# A minibinder against a Shewanella TraR/DksA family regulator

The target was a TraR/DksA family transcriptional regulator from Shewanella.

Target sequence: MNQQDTRARLSQIEQQLREDLAVELLEHQFNDEQLSCIQKMDLSNLIDYMSEIKHAGSCLFEKLMRLDAAYCQLELGLYGLCSDCESDIEPQRLSADPTEQRCHICAIRYKNEHRHELRLNH

Starting minibinder sequence: MSSEEARELLREAFYYSQRAREALFSGDREEARENLREAIEAFDEIARYGADILFFPREAELFYRVWREAYSYLAKLR

A model of the two together, with the target as the first chain:
């Protein structure tokens, strides 16, 4: 798998997620200046900021966190390896979602241990 | 410590930090604390015995980014 091709796929996902986030934040009455500042944040700072203000949906947060982890994995030479067991993530899983963090078996185990969606409001 | 050993510790610190982030957002505060302790221990070991990898810009950027994130998560657990 070519790292440059993987970066392009991740960049496309980032663009889509940032567009989805902007729509969601407009629904929560963020103004244009706030949205401009948010879109200029690098991904790691964006995740921390959205966690602090508790305005992002849990689905978008999970996707942003997986995207950030995937970028880091590319830089560390870990892309495509399961975060839990270090086996290769099945190619079909990475083709479907290039931000996939776990092989099939570990993904099932993780879901069984964490049966609920993330809850960021409280 | 060899450079390869230090890079492996950086990989471990990254994994522990990511698991801590997942635990924090799922509400498992004790799991988050345990993984942060492991990540911080790995960072300390790199800084003491494997700091040669930090002369390379990519490794340094990743080390300090993941280190900053781990301490940010620790602050959220107070």
């Amino acid at each position: 798998m070519n790292q440059q091709d993987t970066r392009a796929r991740l960049s496309q996902i980032e663009q889509q997620l940032r567009e989805d986030l902007a729509v969601e934040l407009l629904e929560h009455q963020f103004n244009d200046e706030q949205l401009s500042c948010i879109q200029k944040m690098d991904l790691s700072n964006l995740i921390d900021y959205m966690s602090e203000i508790k305005h992002a949906g849990s689905c978008l947060f999970e996707k942003l966190m997986r995207l950030d982890a995937a970028y880091c994995q590319l830089e560390l030479g870990l892309y495509g390896l399961c975060s839990d067991c270090e086996s290769d993530i099945e190619p079909q899983r990475l083709s479907a979602d290039p931000t996939e963090q776990r092989c099939h078996i570990c993904a099932i185990r993780y879901k069984n241990e964490h049966r609920h969606e993330l809850r960021l409001n409280h | 410590m060899s450079s390869e050993e230090a890079r492996e510790l950086l990989r471990e610190a990254f994994y522990y930090s990511q698991r801590a982030r997942e635990a924090l957002f799922s509400g498992d505060r004790e799991e988050a604390r345990e993984n942060l302790r492991e990540a911080i221990e790995a960072f300390d070991e790199i800084a003491r015995y494997g700091a040669d990898i930090l002369f390379f810009p990519r490794e340094a950027e990743l080390f300090y980014r993941v280190w900053r994130e781990a301490y940010s998560y620790l602050a959220k657990l107070r």

All structures and all effects of mutation were predicted computationally, and none was measured.

## Binder positions 21, 25 and 62

The first variant, p.Phe25Met/p.Leu62Arg, reduced predicted binding relative to the starting design. In that design, Phe25 on binder helix 1 lay against target Ser51 and Met65, while Leu62 on binder helix 3 lay against target Glu75 and Leu76. The variant could not be placed reliably on the target, so its contacts were unknown. Either the loss of an aromatic ring or the arrival of a charge beside a target leucine might have been responsible, but the two effects could not be separated. The starting design remained the parent sequence, the best so far and the basis for the next variant.

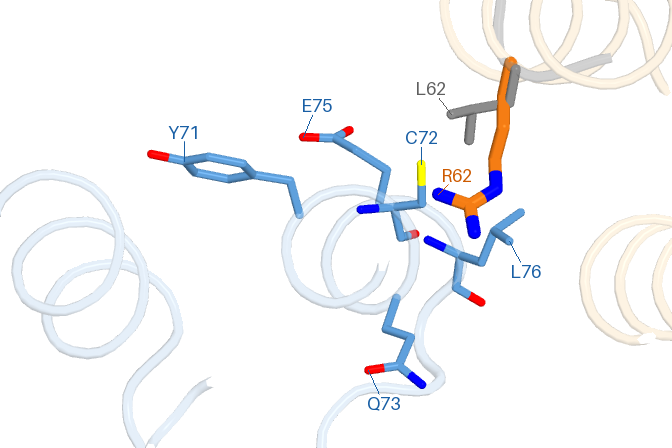
The p.Leu62Arg site near target Cys72, Glu75 and Leu76, with the variant overlaid on the earlier pose and the old side chain in gray, the new one in orange and target residues in blue. Dashes in these pictures mark polar contacts in a single prediction; a bond that most other predictions lack is treated as absent in the text.

With p.Arg21Asn, predicted binding was also reduced. Arg21, on binder helix 1, had rested against target Met65 and formed a salt bridge with target Asp68. Arginine suits such a pair because it carries a positive group at the end of a long, partly nonpolar chain. The variant had no dependable binding geometry, but the short, neutral asparagine probably served neither role.

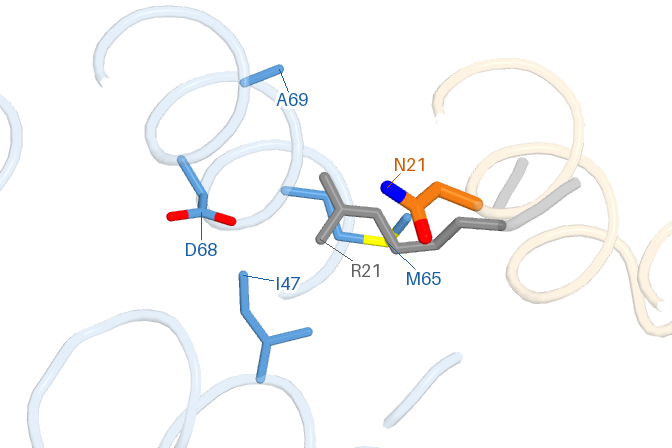
The p.Arg21Asn site with target Ile47, Met65, Asp68 and Ala69.

The mutation p.Leu62Phe reduced predicted binding. It kept a hydrophobic side chain where the binder met target Glu75 and Leu76, yet the arrangement of the complex became uncertain. Hydrophobicity alone therefore seemed insufficient here, perhaps because a larger, rigid ring fitted the surface less well than a branched aliphatic chain.

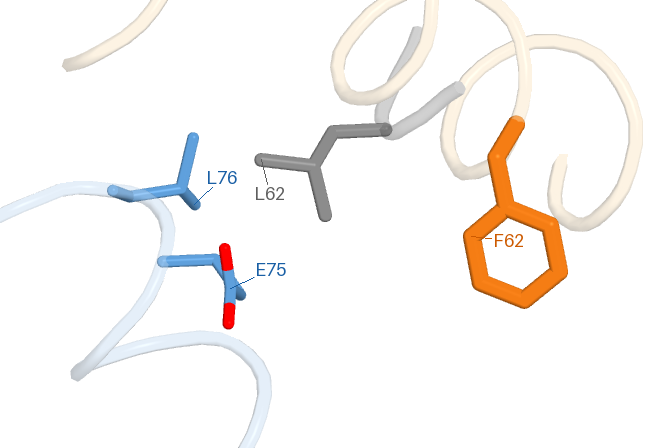
The p.Leu62Phe variant superimposed on the earlier pose, beside target Glu75 and Leu76.

Predicted binding was reduced by p.Arg21Gly, and no trustworthy model of the complex resulted. Glycine left the binder no side chain with which to reach target Met65 or Asp68, and it also tends to destabilize helices. Together with the asparagine variant, this suggested that the reach and charge of arginine mattered, although both replacements were also poorer helix formers.

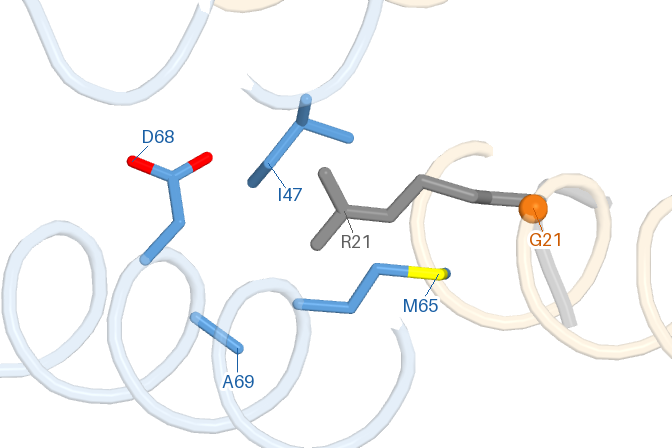
The p.Arg21Gly site with target Ile47, Met65, Asp68 and Ala69.

Introducing p.Phe25Arg reduced predicted binding as well. A flexible, charged side chain replaced the ring that had covered target Ser51 and Met65, and the binder's position could no longer be assigned with confidence. Methionine associates favorably with aromatic rings, so the loss of that nonpolar pairing was a plausible cause. The parent sequence was still the starting design.

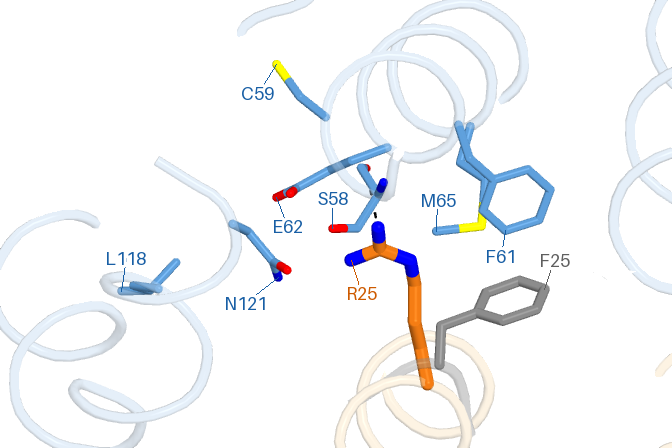
The p.Phe25Arg site among target residues including Phe61, Glu62, Met65 and Leu118.

## The C-terminal end of binder helix 1

The variant p.Ser26Arg greatly improved predicted binding. Binder Ser26 had made no consistent contact with the target. Arg26 formed hydrogen bonds to target Tyr110 and His114 and lay along both residues, as well as Glu117 and Leu118. Elsewhere, binder Lys76 gained a salt bridge with target Glu52. The long side chain apparently reached a target helix that serine could not, offering hydrogen bond donors at its tip and a packing surface along its length. This variant became the parent sequence.

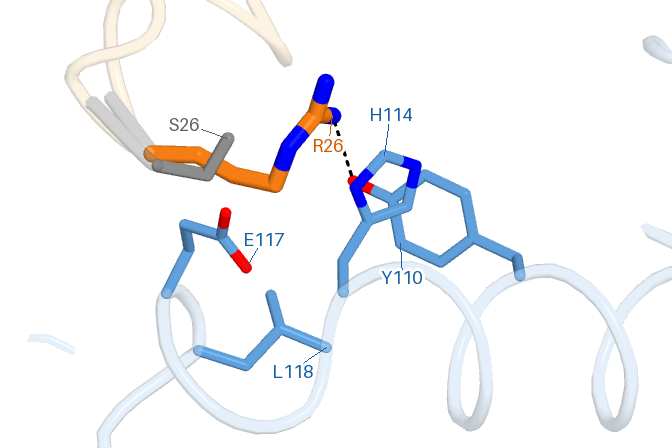
The p.Ser26Arg site with target Tyr110, His114, Glu117 and Leu118.

On that background, p.Phe25Ser sharply reduced predicted binding. In the new parent sequence, binder Phe25 was surrounded by target Ser58, Phe61, Glu62, Met65 and Leu118, whereas Ser25 only grazed target Ala56 and Gly57. Contacts also shifted along helix 1. Binder Tyr15 and Arg21 lost target Leu78 and Ile47, respectively, and binder Arg19 lost its hydrogen bond to the backbone of target Ser83. A new salt bridge from binder Arg11 to target Glu86 and a contact between binder Gln18 and target Gln101 did not compensate. The ring appeared to anchor the helix in a largely nonpolar pocket that a small polar residue could not fill.

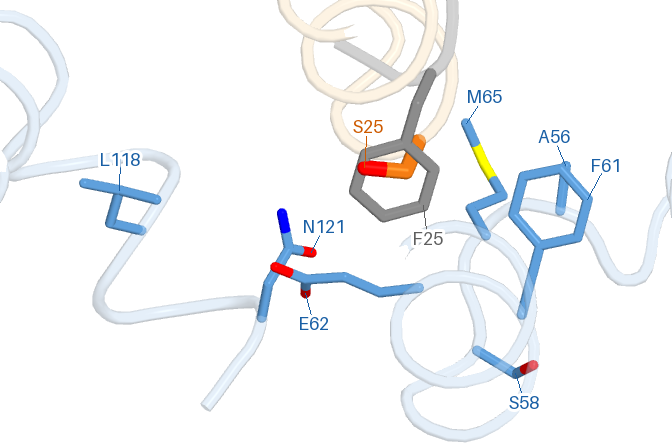
The p.Phe25Ser site with target residues including Ala56, Phe61, Met65 and Leu118.

## Binder helix 3 and the C-terminus

Predicted binding was improved by p.Arg78Gln. Neither arginine nor glutamine made a persistent target contact from this loop position at the binder's C-terminus. The mutation removed a positive charge, but the contacts did not explain the gain. Gln78 joined Arg26 in the parent sequence.

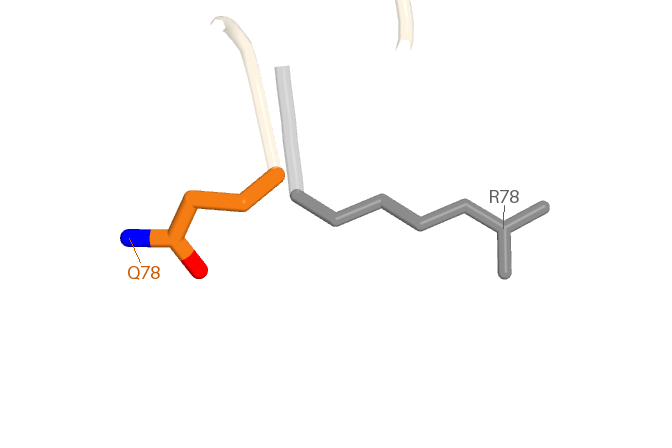
The p.Arg78Gln site, with no target residue near enough to be drawn.

Made on its own, p.Leu62Arg greatly reduced predicted binding. Binder Leu62 had been seated against target Cys72, Glu75 and Leu76, and the variant yielded no reliable complex. Although target Glu75 offered a possible charge partner, the cysteine and leucine beside it presumably favored a nonpolar neighbor. Since phenylalanine had also been unfavorable, the site seemed to select for both the shape and the hydrophobicity of leucine.

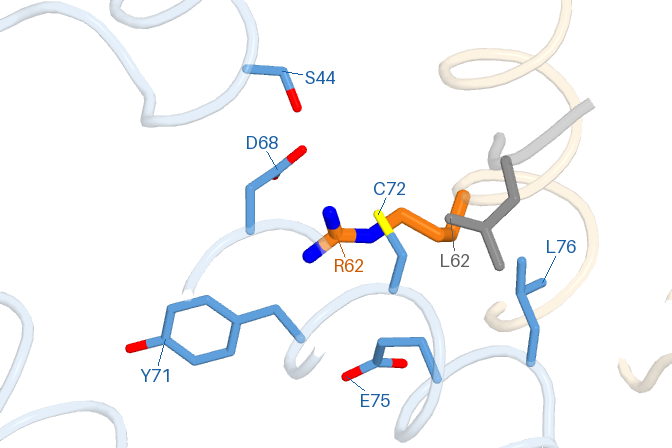
The p.Leu62Arg site with target residues including Asp68, Cys72, Glu75 and Leu76.

The mutation p.Arg65Gln led to reduced predicted binding. Arg65, about one turn along binder helix 3 from Leu62, had touched target Ser44 and formed a salt bridge with target Asp68. Gln65 maintained neither interaction, and a salt bridge gained between binder Arg11 and target Glu86 did not offset the change. The positive charge may have been especially useful because binder Glu69 lay close to the same target aspartate, where two acidic groups would tend to repel. Arg65 was retained.

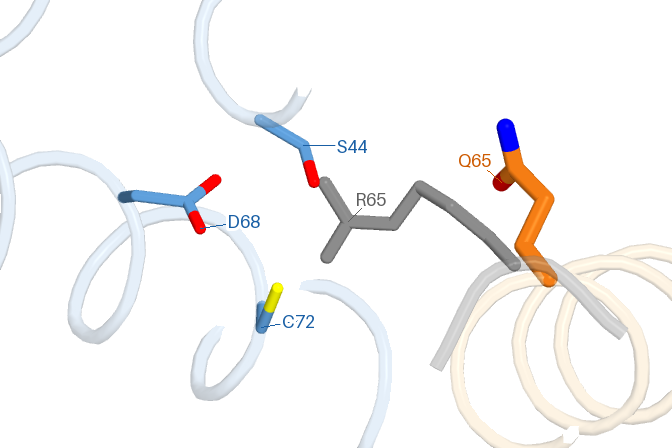
The p.Arg65Gln site with target Ser44, Asp68 and Cys72.

## The middle and N-terminal part of binder helix 1

For p.Gln18Glu, predicted binding was strongly reduced. Binder Gln18 had been in contact with target Ala69, and the placement of the variant was too uncertain for new contacts to be read. Glutamate is nearly the same size as glutamine, which pointed to charge as the cause. A carboxylate would be costly to shield from water against an alanine, and the adjacent target Asp68 might have added repulsion.

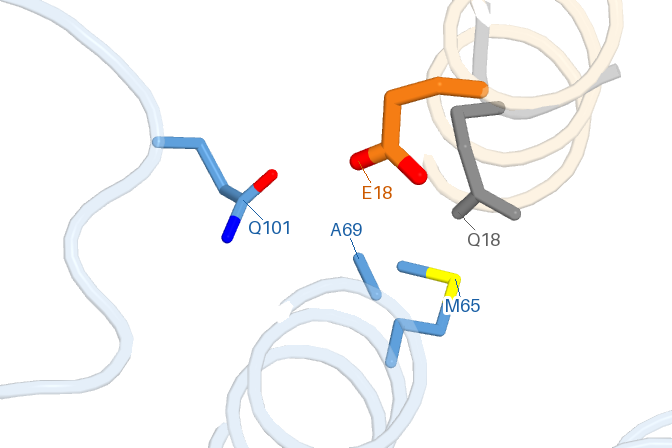
The p.Gln18Glu variant overlaid on the earlier pose, with target Met65, Ala69 and Gln101.

The variant p.Arg7Leu improved predicted binding. Position 7, early in binder helix 1, had no stable target contact before or after the mutation. One turn away, however, binder Arg11 gained contact with target Leu76 and a hydrogen bond to its backbone. Binder Gln18, Phe25 and Leu62 lost contacts with target Ala69, Gly57 and Cys72, respectively. The benefit was probably indirect, perhaps because removing a nearby positive charge let Arg11 settle differently. Leu7 was carried into the parent sequence.

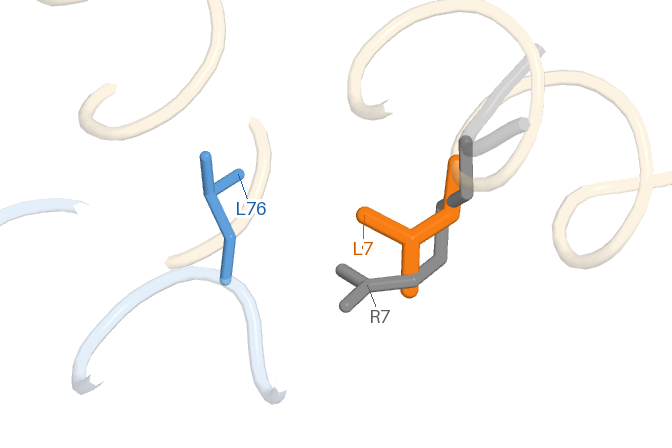
The p.Arg7Leu site with target Leu76.

## The target surface around Leu76

Together, p.Glu59Leu/p.Trp67Arg improved predicted binding. Both positions lay on binder helix 3. Glu59 had made no lasting target contact, while Leu59 brushed target Glu75 and Leu76; position 67 had no regular partner on the target with either side chain. Binder Gln18 and Leu62 regained target Ala69 and Cys72, and binder Arg58 gained packing against target Glu75, although binder Lys76 lost a salt bridge with target Asp48. Exchanging an acid for a nonpolar residue near target Glu75 was chemically reasonable, but neither mutation was tested alone, so the gain belonged to the pair. Both entered the parent sequence.

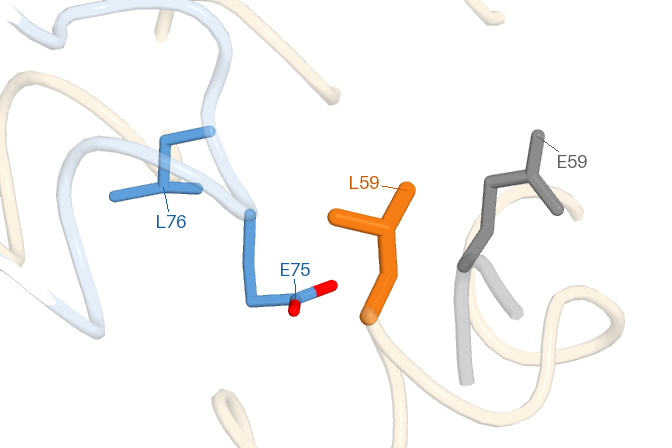
The p.Glu59Leu site with target Glu75 and Leu76.

A large reduction in predicted binding followed p.Phe14Met. Phe14, on binder helix 1, had spanned target Ala69, Cys72, Gln73, Leu76 and Leu78, of which Met14 reached only Cys72 and Leu76. Binder Tyr15 also lost target Leu78, while binder Arg19 gave up its hydrogen bond to the backbone of target Ser83 and came near the like charge of target Arg102. Methionine preserved hydrophobicity but apparently lacked the broad, rigid face needed to cover this patch and hold the neighboring residues in place. Phe14 was kept.

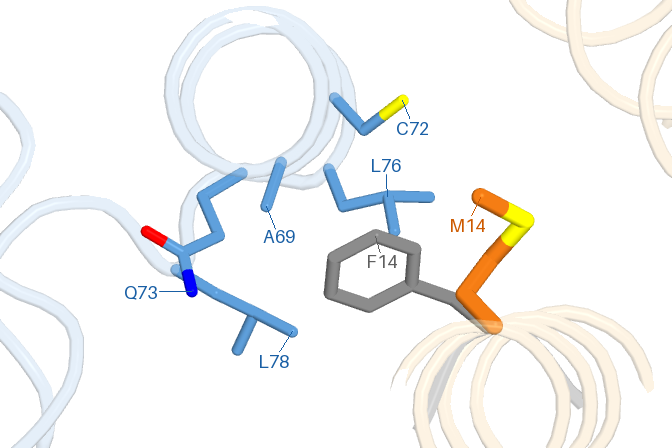
The p.Phe14Met site with target Ala69, Cys72, Gln73, Leu76 and Leu78.

## Positions across the binder's helical bundle

The combination p.Phe25Arg/p.Leu59Glu greatly reduced predicted binding. Binder Phe25 had been enclosed by target Ser58, Phe61, Glu62, Met65, Leu118 and His122. The variant adopted a different pose, in which Arg25 formed a salt bridge with target Asp88 and the restored Glu59 lacked leucine's light contact with target Glu75 and Leu76. The earlier result with p.Phe25Arg alone suggested that losing the ring contributed, but the share due to position 59 was unknown. A new salt bridge was thus no assurance of a better interface, and the parent sequence stood.

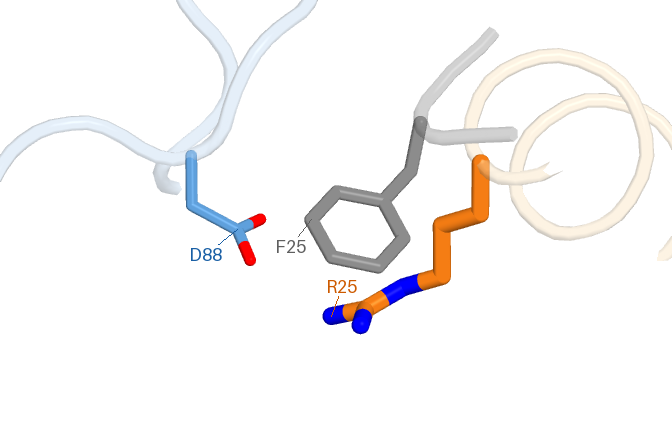
The p.Phe25Arg site with target Asp88, the earlier binder superimposed on the new pose.

With p.Glu31Thr, predicted binding was essentially unchanged. Glu31, on binder helix 2, had made only glancing contact with target His114, and Thr31 had no consistent partner. Binder Phe25 also lost its contact with target Ser58. These interactions appeared to contribute little, and the mutation was not carried forward.

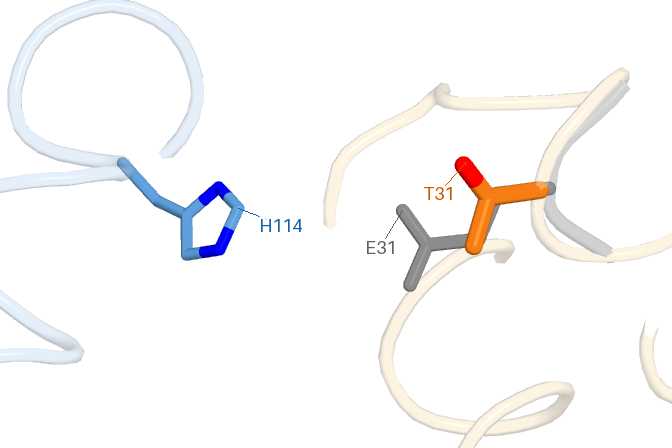
The p.Glu31Thr site with target His114.

## The interface as a whole

The best design overall was p.Arg7Leu/p.Ser26Arg/p.Glu59Leu/p.Trp67Arg/p.Arg78Gln. Its predicted binding was greatly improved over that of the starting design, and its interface was modelled with confidence.

Final minibinder sequence: MSSEEALELLREAFYYSQRAREALFRGDREEARENLREAIEAFDEIARYGADILFFPRLAELFYRVRREAYSYLAKLQ

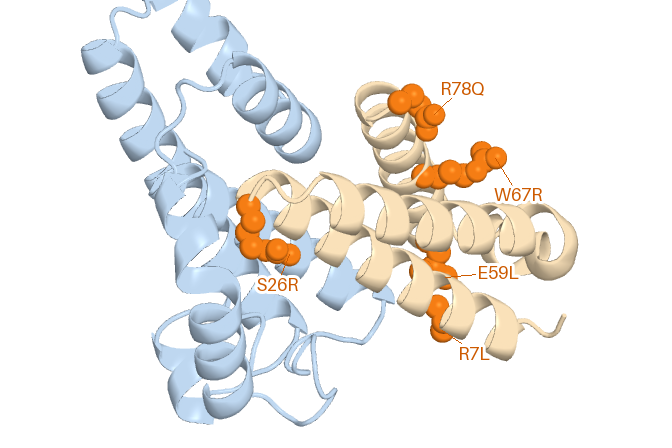
The whole final complex, with the target in pale blue, the binder in pale orange and the side chains that differ from the start as orange spheres.

The predictions favored a binder with well-fitted nonpolar anchors. Binder Phe14 supplied an aromatic face for the target patch around Cys72, Leu76 and Leu78, and binder Phe25 supplied another for the pocket around target Phe61, Met65 and Leu118. Binder Leu62 provided a branched aliphatic chain beside target Cys72, Glu75 and Leu76.

Around these anchors, the predictions favored long, basic side chains. Binder Arg21 and Arg65 both paired with target Asp68, and binder Arg26, the only mutation to give a large improvement, extended the interface to target Tyr110 and His114. Salt bridges from binder Glu22, Arg58 and Lys76 to target Arg102, Glu75 and Glu52, respectively, were present but were not tested by mutation. Binder Leu7, Gln78 and the pair Leu59 and Arg67 were favored despite little or no direct contact, so they offered less general guidance.

The changes to avoid, according to the predictions, were replacing the binder's aromatic anchors with flexible or small side chains, putting arginine or phenylalanine at position 62, shortening and neutralizing the arginines at positions 21 and 65, and introducing a negative charge in place of the neutral Gln18.